Scientist: The target is a RidA family protein from Alphaproteobacteria: MTVKLFTPPTLPKRGGYSQVCEVTSGKLILIAGQVPHDVNDKMVGEGSFEAQVEQVFRNLDAALKAAGGSMKSLVKIMNYCVASVSYEERMVYRTVRDRHVDTANPPVSTFIYVVRLAQPNWLFEMDAMAVIDG

The starting nanobody, numbered sequentially along its chain, is: QVQLQESGGGVVGPGGSLRLACAFSGRTDGISTMAWFRQTPGEERDFVAAILWSSGLASYGDFVEGRFTITRDNAKNTVNLQMNFLKPEDTADYYCAAHDKLEGPAGRRYWGQGTQVTVSS

This is the structural model for those sequences.
């Protein structure tokens, strides 16, 4: 396999993401931070963390398809969330994520809180890496 | 102020079921999420489940493993936790929590008094 996603026995098993991704070959795709704007650059889901996360995942899907891949091509996602989003809302993010990512082979993942994002009404942003067979 | 009242705790054998309920009242127009946590003596409260009040979208702690279901009833201002296939390690005090997003920049979490669940062999 060009991509191997796994959790070694020396690290805790976590729901919804893999601990390690090993890549031996393939085309590496780097995806810029996706924000809660649609293709026409209109804000989607102002004031709604759930709606913003959904739009960000739709944008990720569009970027993957444009590169010749799919959600199954993901090897890493990096999630940025503003401090005003509650712990409980962040936990519900996991439900949205699992409707989009390949839950049988989930990408490695980072989720952090940040002081602010580039626009004051953005609650969530995500960048990603994918690998496509060459 | 938000007031929370849990009910439905009790004693059940392994593999059994319980349904917890939490009613909330007072100033409720800012409630964004409802949640359940649990606590055993000497330990921190563990996340069990959360539900977004507006959409009904829910999430669960990893230990739940599909055994519990959180639901809401907007008309009655209640949230429920259906617990199936209970195990002895599910024994804990279960707390309802509400997050009011209109109280300050990060909102405020309110806690209920708790309801005891005991799973005895």
């Amino acid at each position: 396999m060009t991509v191997k996603l796994f959790t070694p026995p020396t690290l805790p098993k976590r729901g919804g993401y893999s601990q390690v991704c090993e890549v031996t070959s393939g085309k590496l795709i780097l995806i810029a931070g996706q924000v809660p704007h649609d293709v026409n650059d209109k804000m989607v889901g102002e004031g709604s963390f759930e709606a913003q996360v959904e739009q960000v995942f739709r944008n990720l899907d569009a970027a993957l398809k444009a590169a010749g891949g799919s959600m199954k091509s993901l090897v890493k996602i990096m999630n940025y969330c503003v401090a005003s989003v509650s712990y409980e809302e962040r936990m519900v993010y996991r439900t949205v994520r699992d409707r989009h990512v390949d839950t049988a082979n989930p990408p490695v993942s980072t989720f952090i809180y940040v002081v602010r994002l580039a626009q004051p009404n953005w609650l969530f942003e995500m960048d990603a890496m994918a690998v496509i067979d060459g | 102020q938000v007031q929370l009242q849990e009910s439905g705790g009790g004693v059940v054998g392994p593999g059994g079921s319980l349904r917890l309920a939490c009613a909330f009242s007072g100033r409720t127009d800012g409630i964004s999420t409802m949640a359940w946590f649990r606590q055993t003596p000497g330990e921190e409260r563990d996340f069990v489940a959360a539900i977004l009040w507006s959409s009904g979208l829910a999430s669960y702690g990893d230990f739940v493993e599909g055994r519990f279901t959180i639901t809401r009833d907007n008309a009655k201002n209640t949230v429920n936790l259906q617990m199936n296939f209970l195990k002895p390690e599910d024994t804990a005090d279960y707390y309802c929590a509400a997050h009011d997003k209109l109280e300050g920049p990060a909102g405020r979490r309110y806690w209920g008094q708790g309801t005891q669940v005991t799973v005895s062999s």

All structures and binding outcomes here are computed predictions rather than measurements.

What does L52→D/S55→T do in the binder's CDR2?

Colleague: The predicted effect is strongly negative. In the starting design, L52 rests against the target's E50, E89 and V92, and S55 hydrogen-bonds to E50. The variant has no reliable binding pose. An aspartate near those glutamates would plausibly be repelled, but its effect can't be separated from the threonine's.

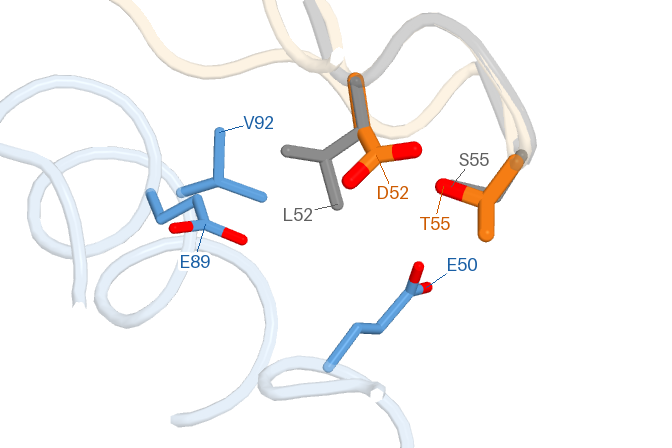
L52→D/S55→T overlaid on the earlier design's pose, with old side chains gray, new ones orange, and target residues E50, E89 and V92 blue. These views use one predicted model apiece and draw its polar contacts as dashes; some don't hold up in repeat predictions, and the text doesn't count them.

Scientist: What about L57→F, in the same loop?

Colleague: It has a strongly negative predicted effect. The binder's L57 lies against the target's helical residues E50, V92 and T95. With phenylalanine, the nanobody can't be placed with confidence, which suggests that a rigid aromatic ring is too bulky for this spot.

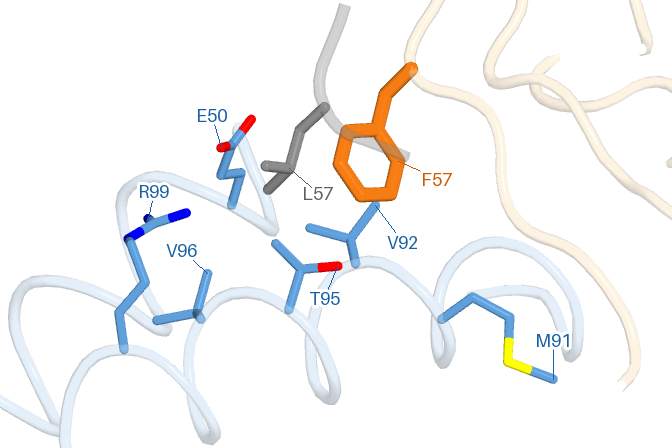
L57→F among target residues including E50, V92 and T95.

Scientist: And L52→N/S59→M, both in CDR2?

Colleague: Again the prediction is sharply negative. The binder's S59 hydrogen-bonds to the backbone of the target's M91 and touches V92. The variant's pose is uncertain, so I can only infer the cause: methionine may crowd that close approach, or asparagine may be a poor substitute for leucine's nonpolar contact with V92.

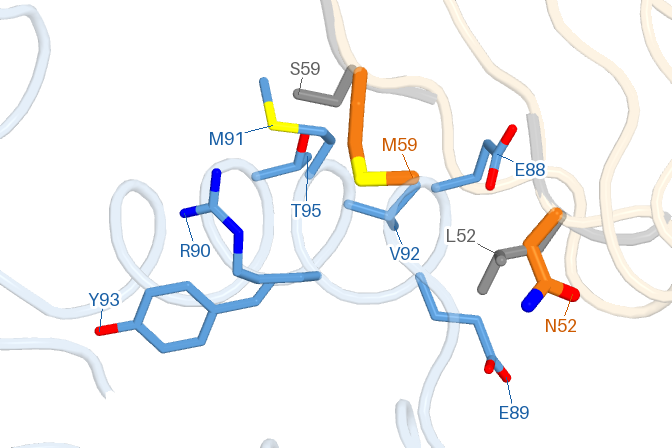
L52→N/S59→M overlaid on the earlier design's pose, near target residues including E89, M91 and V92.

Scientist: How does L52→M fare alone?

Colleague: Its predicted effect is positive, making this the best design so far. Methionine keeps leucine's contacts with the target's E89 and V92 but leaves E50, while the binder's A35 gains contact with the target's E88. A flexible, nonpolar chain may simply fit this helical surface better than a branched one.

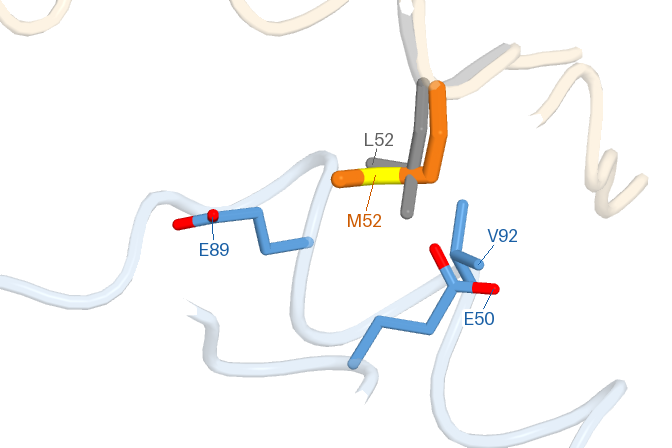
L52→M beside target residues E50, E89 and V92.

Scientist: With M52 carried forward, what comes of S59→A/H99→R, in CDR2 and CDR3?

Colleague: The pair has a positive predicted effect, and both mutations are kept. Alanine gives up serine's hydrogen bond but still fits against the target's M91 and V92. Arginine retains histidine's contact with the target's S86 and adds a salt bridge to E88. Elsewhere, the binder's K101 gains a hydrogen bond to the target's S84 backbone, and the binder's A35 eases off E88. The charge pairing is a plausible explanation, though neither mutation is tested alone.

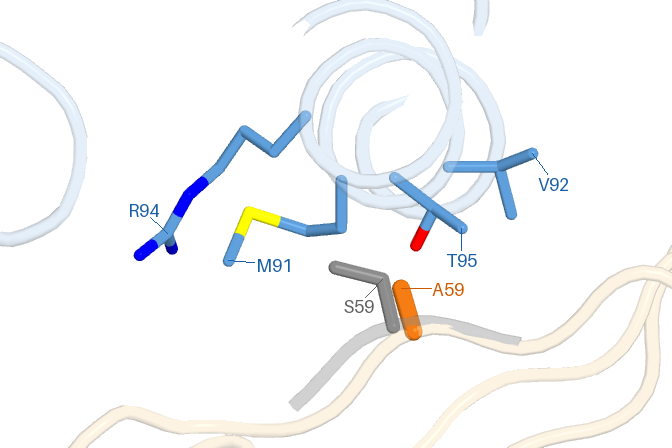
S59→A with target residues M91, V92, R94 and T95.

Scientist: What about L57→T/L102→S, again in CDR2 and CDR3?

Colleague: The prediction is positive, so this becomes the best design so far. Threonine preserves leucine's packing against the target's E50, V92 and T95, and its hydroxyl hydrogen-bonds to E50. That mixed character seems suited to a partly polar patch. The binder's R99 also settles against the target's E88. Binder position 102 has no lasting target contact before or after, but an indirect contribution remains possible.

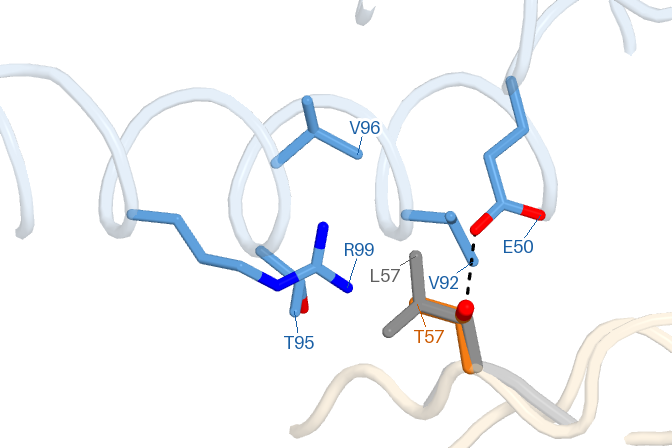
L57→T with target residues including E50, V92 and T95.

Scientist: From there, what does A35→Y/T57→S do, in CDR1 and CDR2?

Colleague: It has a large negative predicted effect. The binder's A35 only grazes the target's E88, yet there may be no room for tyrosine. Serine keeps a hydroxyl at 57 but lacks threonine's methyl group, which may weaken packing. No dependable pose emerges to support either explanation.

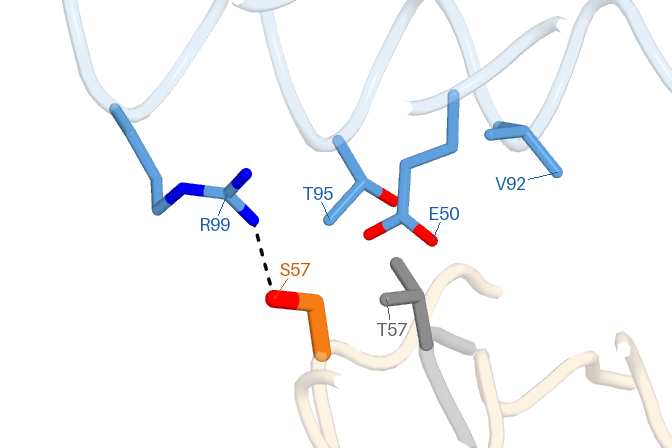
T57→S near target residues E50, V92, T95 and R99.

Scientist: And S55→V/K101→G, in CDR2 and CDR3?

Colleague: The predicted effect is strongly negative. Valine can't make serine's hydrogen bond to the target's E50 and only brushes it. Glycine loses lysine's salt bridge to the target's E89 and its hydrogen bond to the S84 backbone. The binder's A106 also comes away from S84. Both loops shed polar contacts, so either mutation could be responsible.

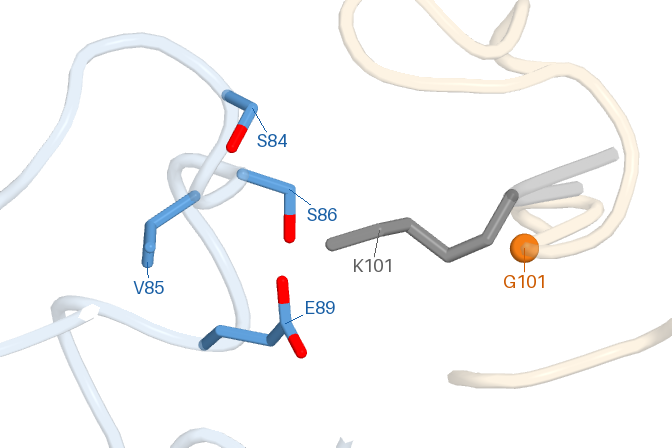
K101→G with target residues S84, V85, S86 and E89.

Scientist: What happens with A106→Q in CDR3?

Colleague: The predicted effect is about neutral, so alanine stays. A106 touches the target's S84, whereas glutamine lies along S84, V85 and S86 and hydrogen-bonds to the backbone of A83 and V85. The contacts don't explain why this richer network on the target's loop brings no gain.

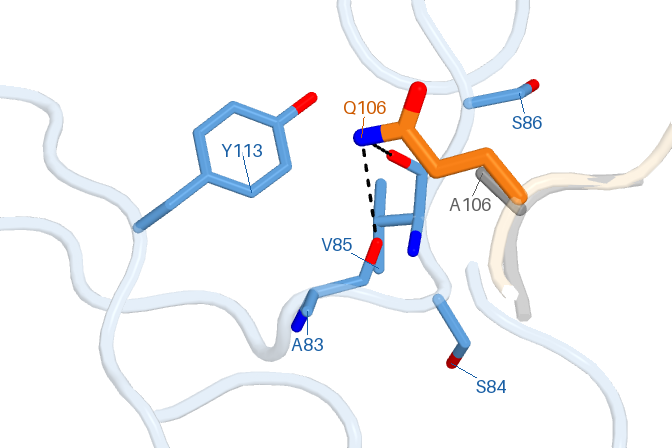
A106→Q beside target residues including A83, S84, V85 and S86.

Scientist: How about T33→Y/R109→Y, in CDR1 and CDR3?

Colleague: That pair comes out strongly negative in the prediction. Beforehand, the binder's T33 rests on the target's E88, and R109 forms a salt bridge with it. Y33 hydrogen-bonds to the target's S86 and E88 and lies against E88 and E89, while Y109 trades the salt bridge for a hydrogen bond. The binder's F47 gains contact with E88, but its F37, A50 and M52 lose the target's Y87, E88 and E89, respectively. Lost charge, packing disturbed by the rings, or both may outweigh the new bonds.

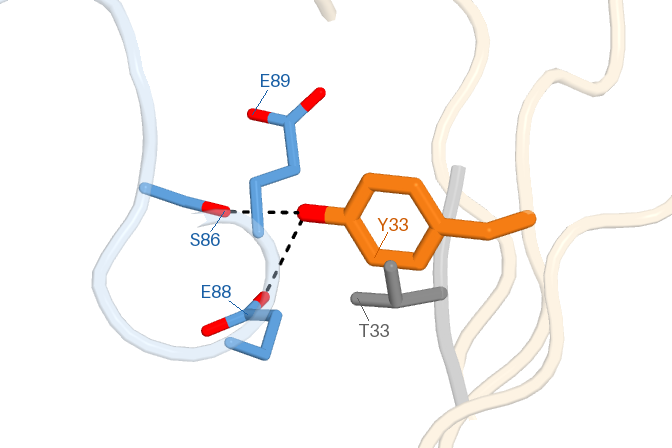
T33→Y with target residues S86, E88 and E89.

Scientist: What if the binder takes T57→K/R99→K, in CDR2 and CDR3?

Colleague: A strongly negative effect is predicted, and the pose becomes uncertain. Lysine at 57 could in principle pair with the target's E50, but may be too long for threonine's niche. At 99 it keeps the charge but lacks arginine's flat guanidinium group, which may matter against the target's S86 and E88. Their separate effects are unknown.

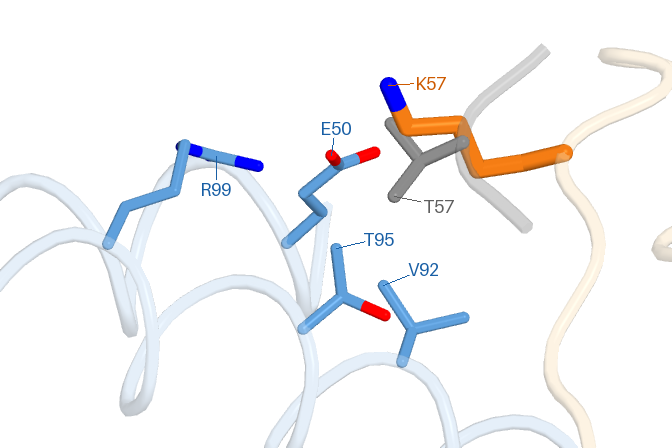
T57→K near target residues E50, V92, T95 and R99.

Scientist: And S55→G/R109→F, in those same loops?

Colleague: Here too the predicted effect is large and negative. Glycine removes the hydroxyl that bonds to the target's E50, and phenylalanine removes the charge that pairs with E88. There is no trustworthy pose to inspect. The result fits the other substitutions at these binder positions, though neither position has been changed alone.

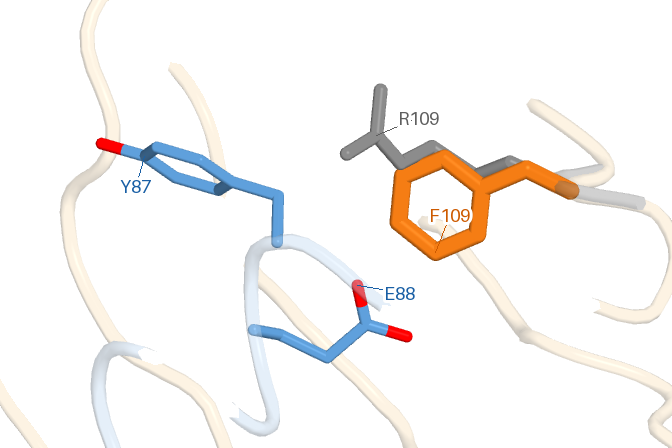
R109→F beside target residues Y87 and E88.

Scientist: What does R99→D do by itself in the binder's CDR3?

Colleague: Its predicted effect is negative. Aspartate loses arginine's salt bridge and packing with the target's E88 and scarcely reaches S86. The binder's A35 and F37 pick up contact with E88, but F37 leaves the target's Y87, and the binder's A106 leaves the target's S84. A short acidic side chain probably suits this glutamate less well than arginine does.

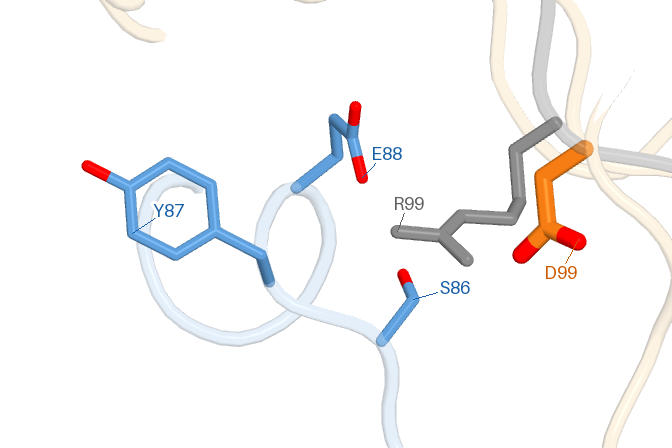
The binder's R99→D with target residues S86, Y87 and E88.

Scientist: What about A106→E, further along CDR3?

Colleague: The prediction is essentially unchanged, and the mutation isn't kept. Glutamate touches the target's S84, as alanine does. Together with the glutamine result, this suggests that the position tolerates longer polar side chains without benefiting from them.

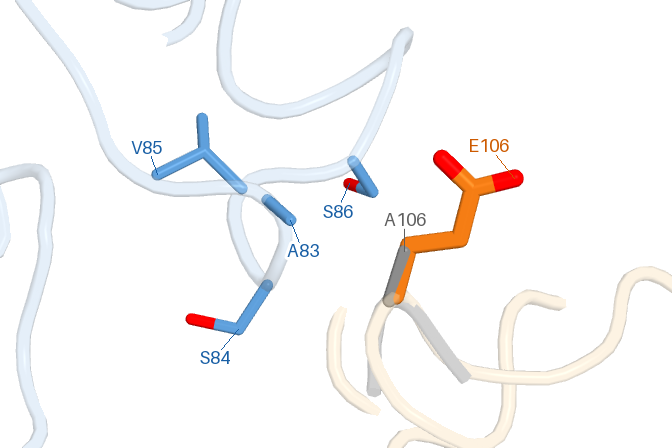
A106→E alongside target residues A83, S84, V85 and S86.

Scientist: And P105→I, next to it?

Colleague: That has a roughly neutral predicted effect, so proline stays. P105 skims the target's A83 and S84, while isoleucine makes fuller contact with A83. The binder's A106 shifts from the target's S84 to S86. Packing along this target loop seems able to rearrange at little cost or gain.

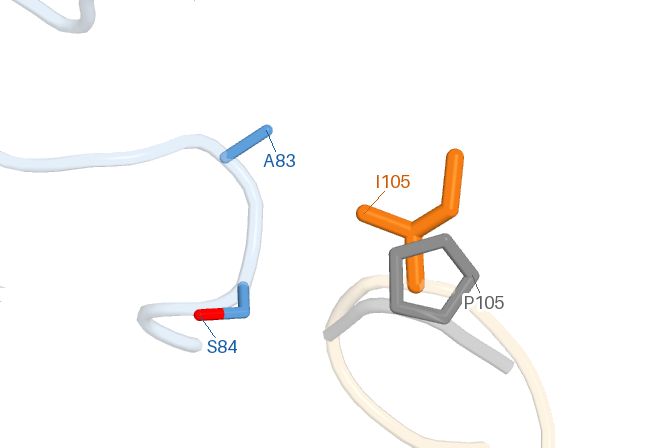
P105→I beside target residues A83 and S84.

Scientist: Which design is best overall?

Colleague: The one carrying L52→M/T57→T's position as L57→T, plus S59→A/H99→R/L102→S. Against the starting design, their combined predicted effect is strongly positive, and the interface is modelled with confidence. Its sequence is: QVQLQESGGGVVGPGGSLRLACAFSGRTDGISTMAWFRQTPGEERDFVAAIMWSSGTAAYGDFVEGRFTITRDNAKNTVNLQMNFLKPEDTADYYCAARDKSEGPAGRRYWGQGTQVTVSS

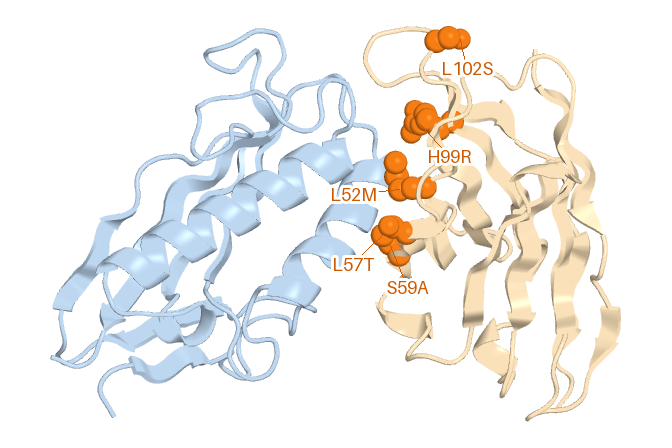
The whole final complex, with the target pale blue, the binder pale orange, and side chains that differ from the start as orange spheres.

Scientist: So what does this target want from a binder?

Colleague: The predictions favor positive charge in CDR3 facing the target's acidic helix: arginines at 99 and 109 for E88, and lysine at 101 for E89 and the S84 backbone. The binder's small T33 and A50 also fit against E88, while framework residues F37 and F47 cover the target's Y87, and framework D62 pairs with the target's R94.

In CDR2, they favor flexible, nonpolar methionine at 52 and a small residue at 59 against the target's V92, with serine at 55 and threonine at 57 offering hydroxyls to E50. The binder's A58 backbone hydrogen-bonds to the target's T95.

The predictions disfavor phenylalanine at binder position 57 and aspartate at 99. Less directly, since the mutations come in pairs, they argue against short polar residues at 52, bulk at 33, 35 or 59, and losing the hydroxyl at 55 or the charges at 101 and 109. Extra contacts from 105 and 106 bring no predicted advantage.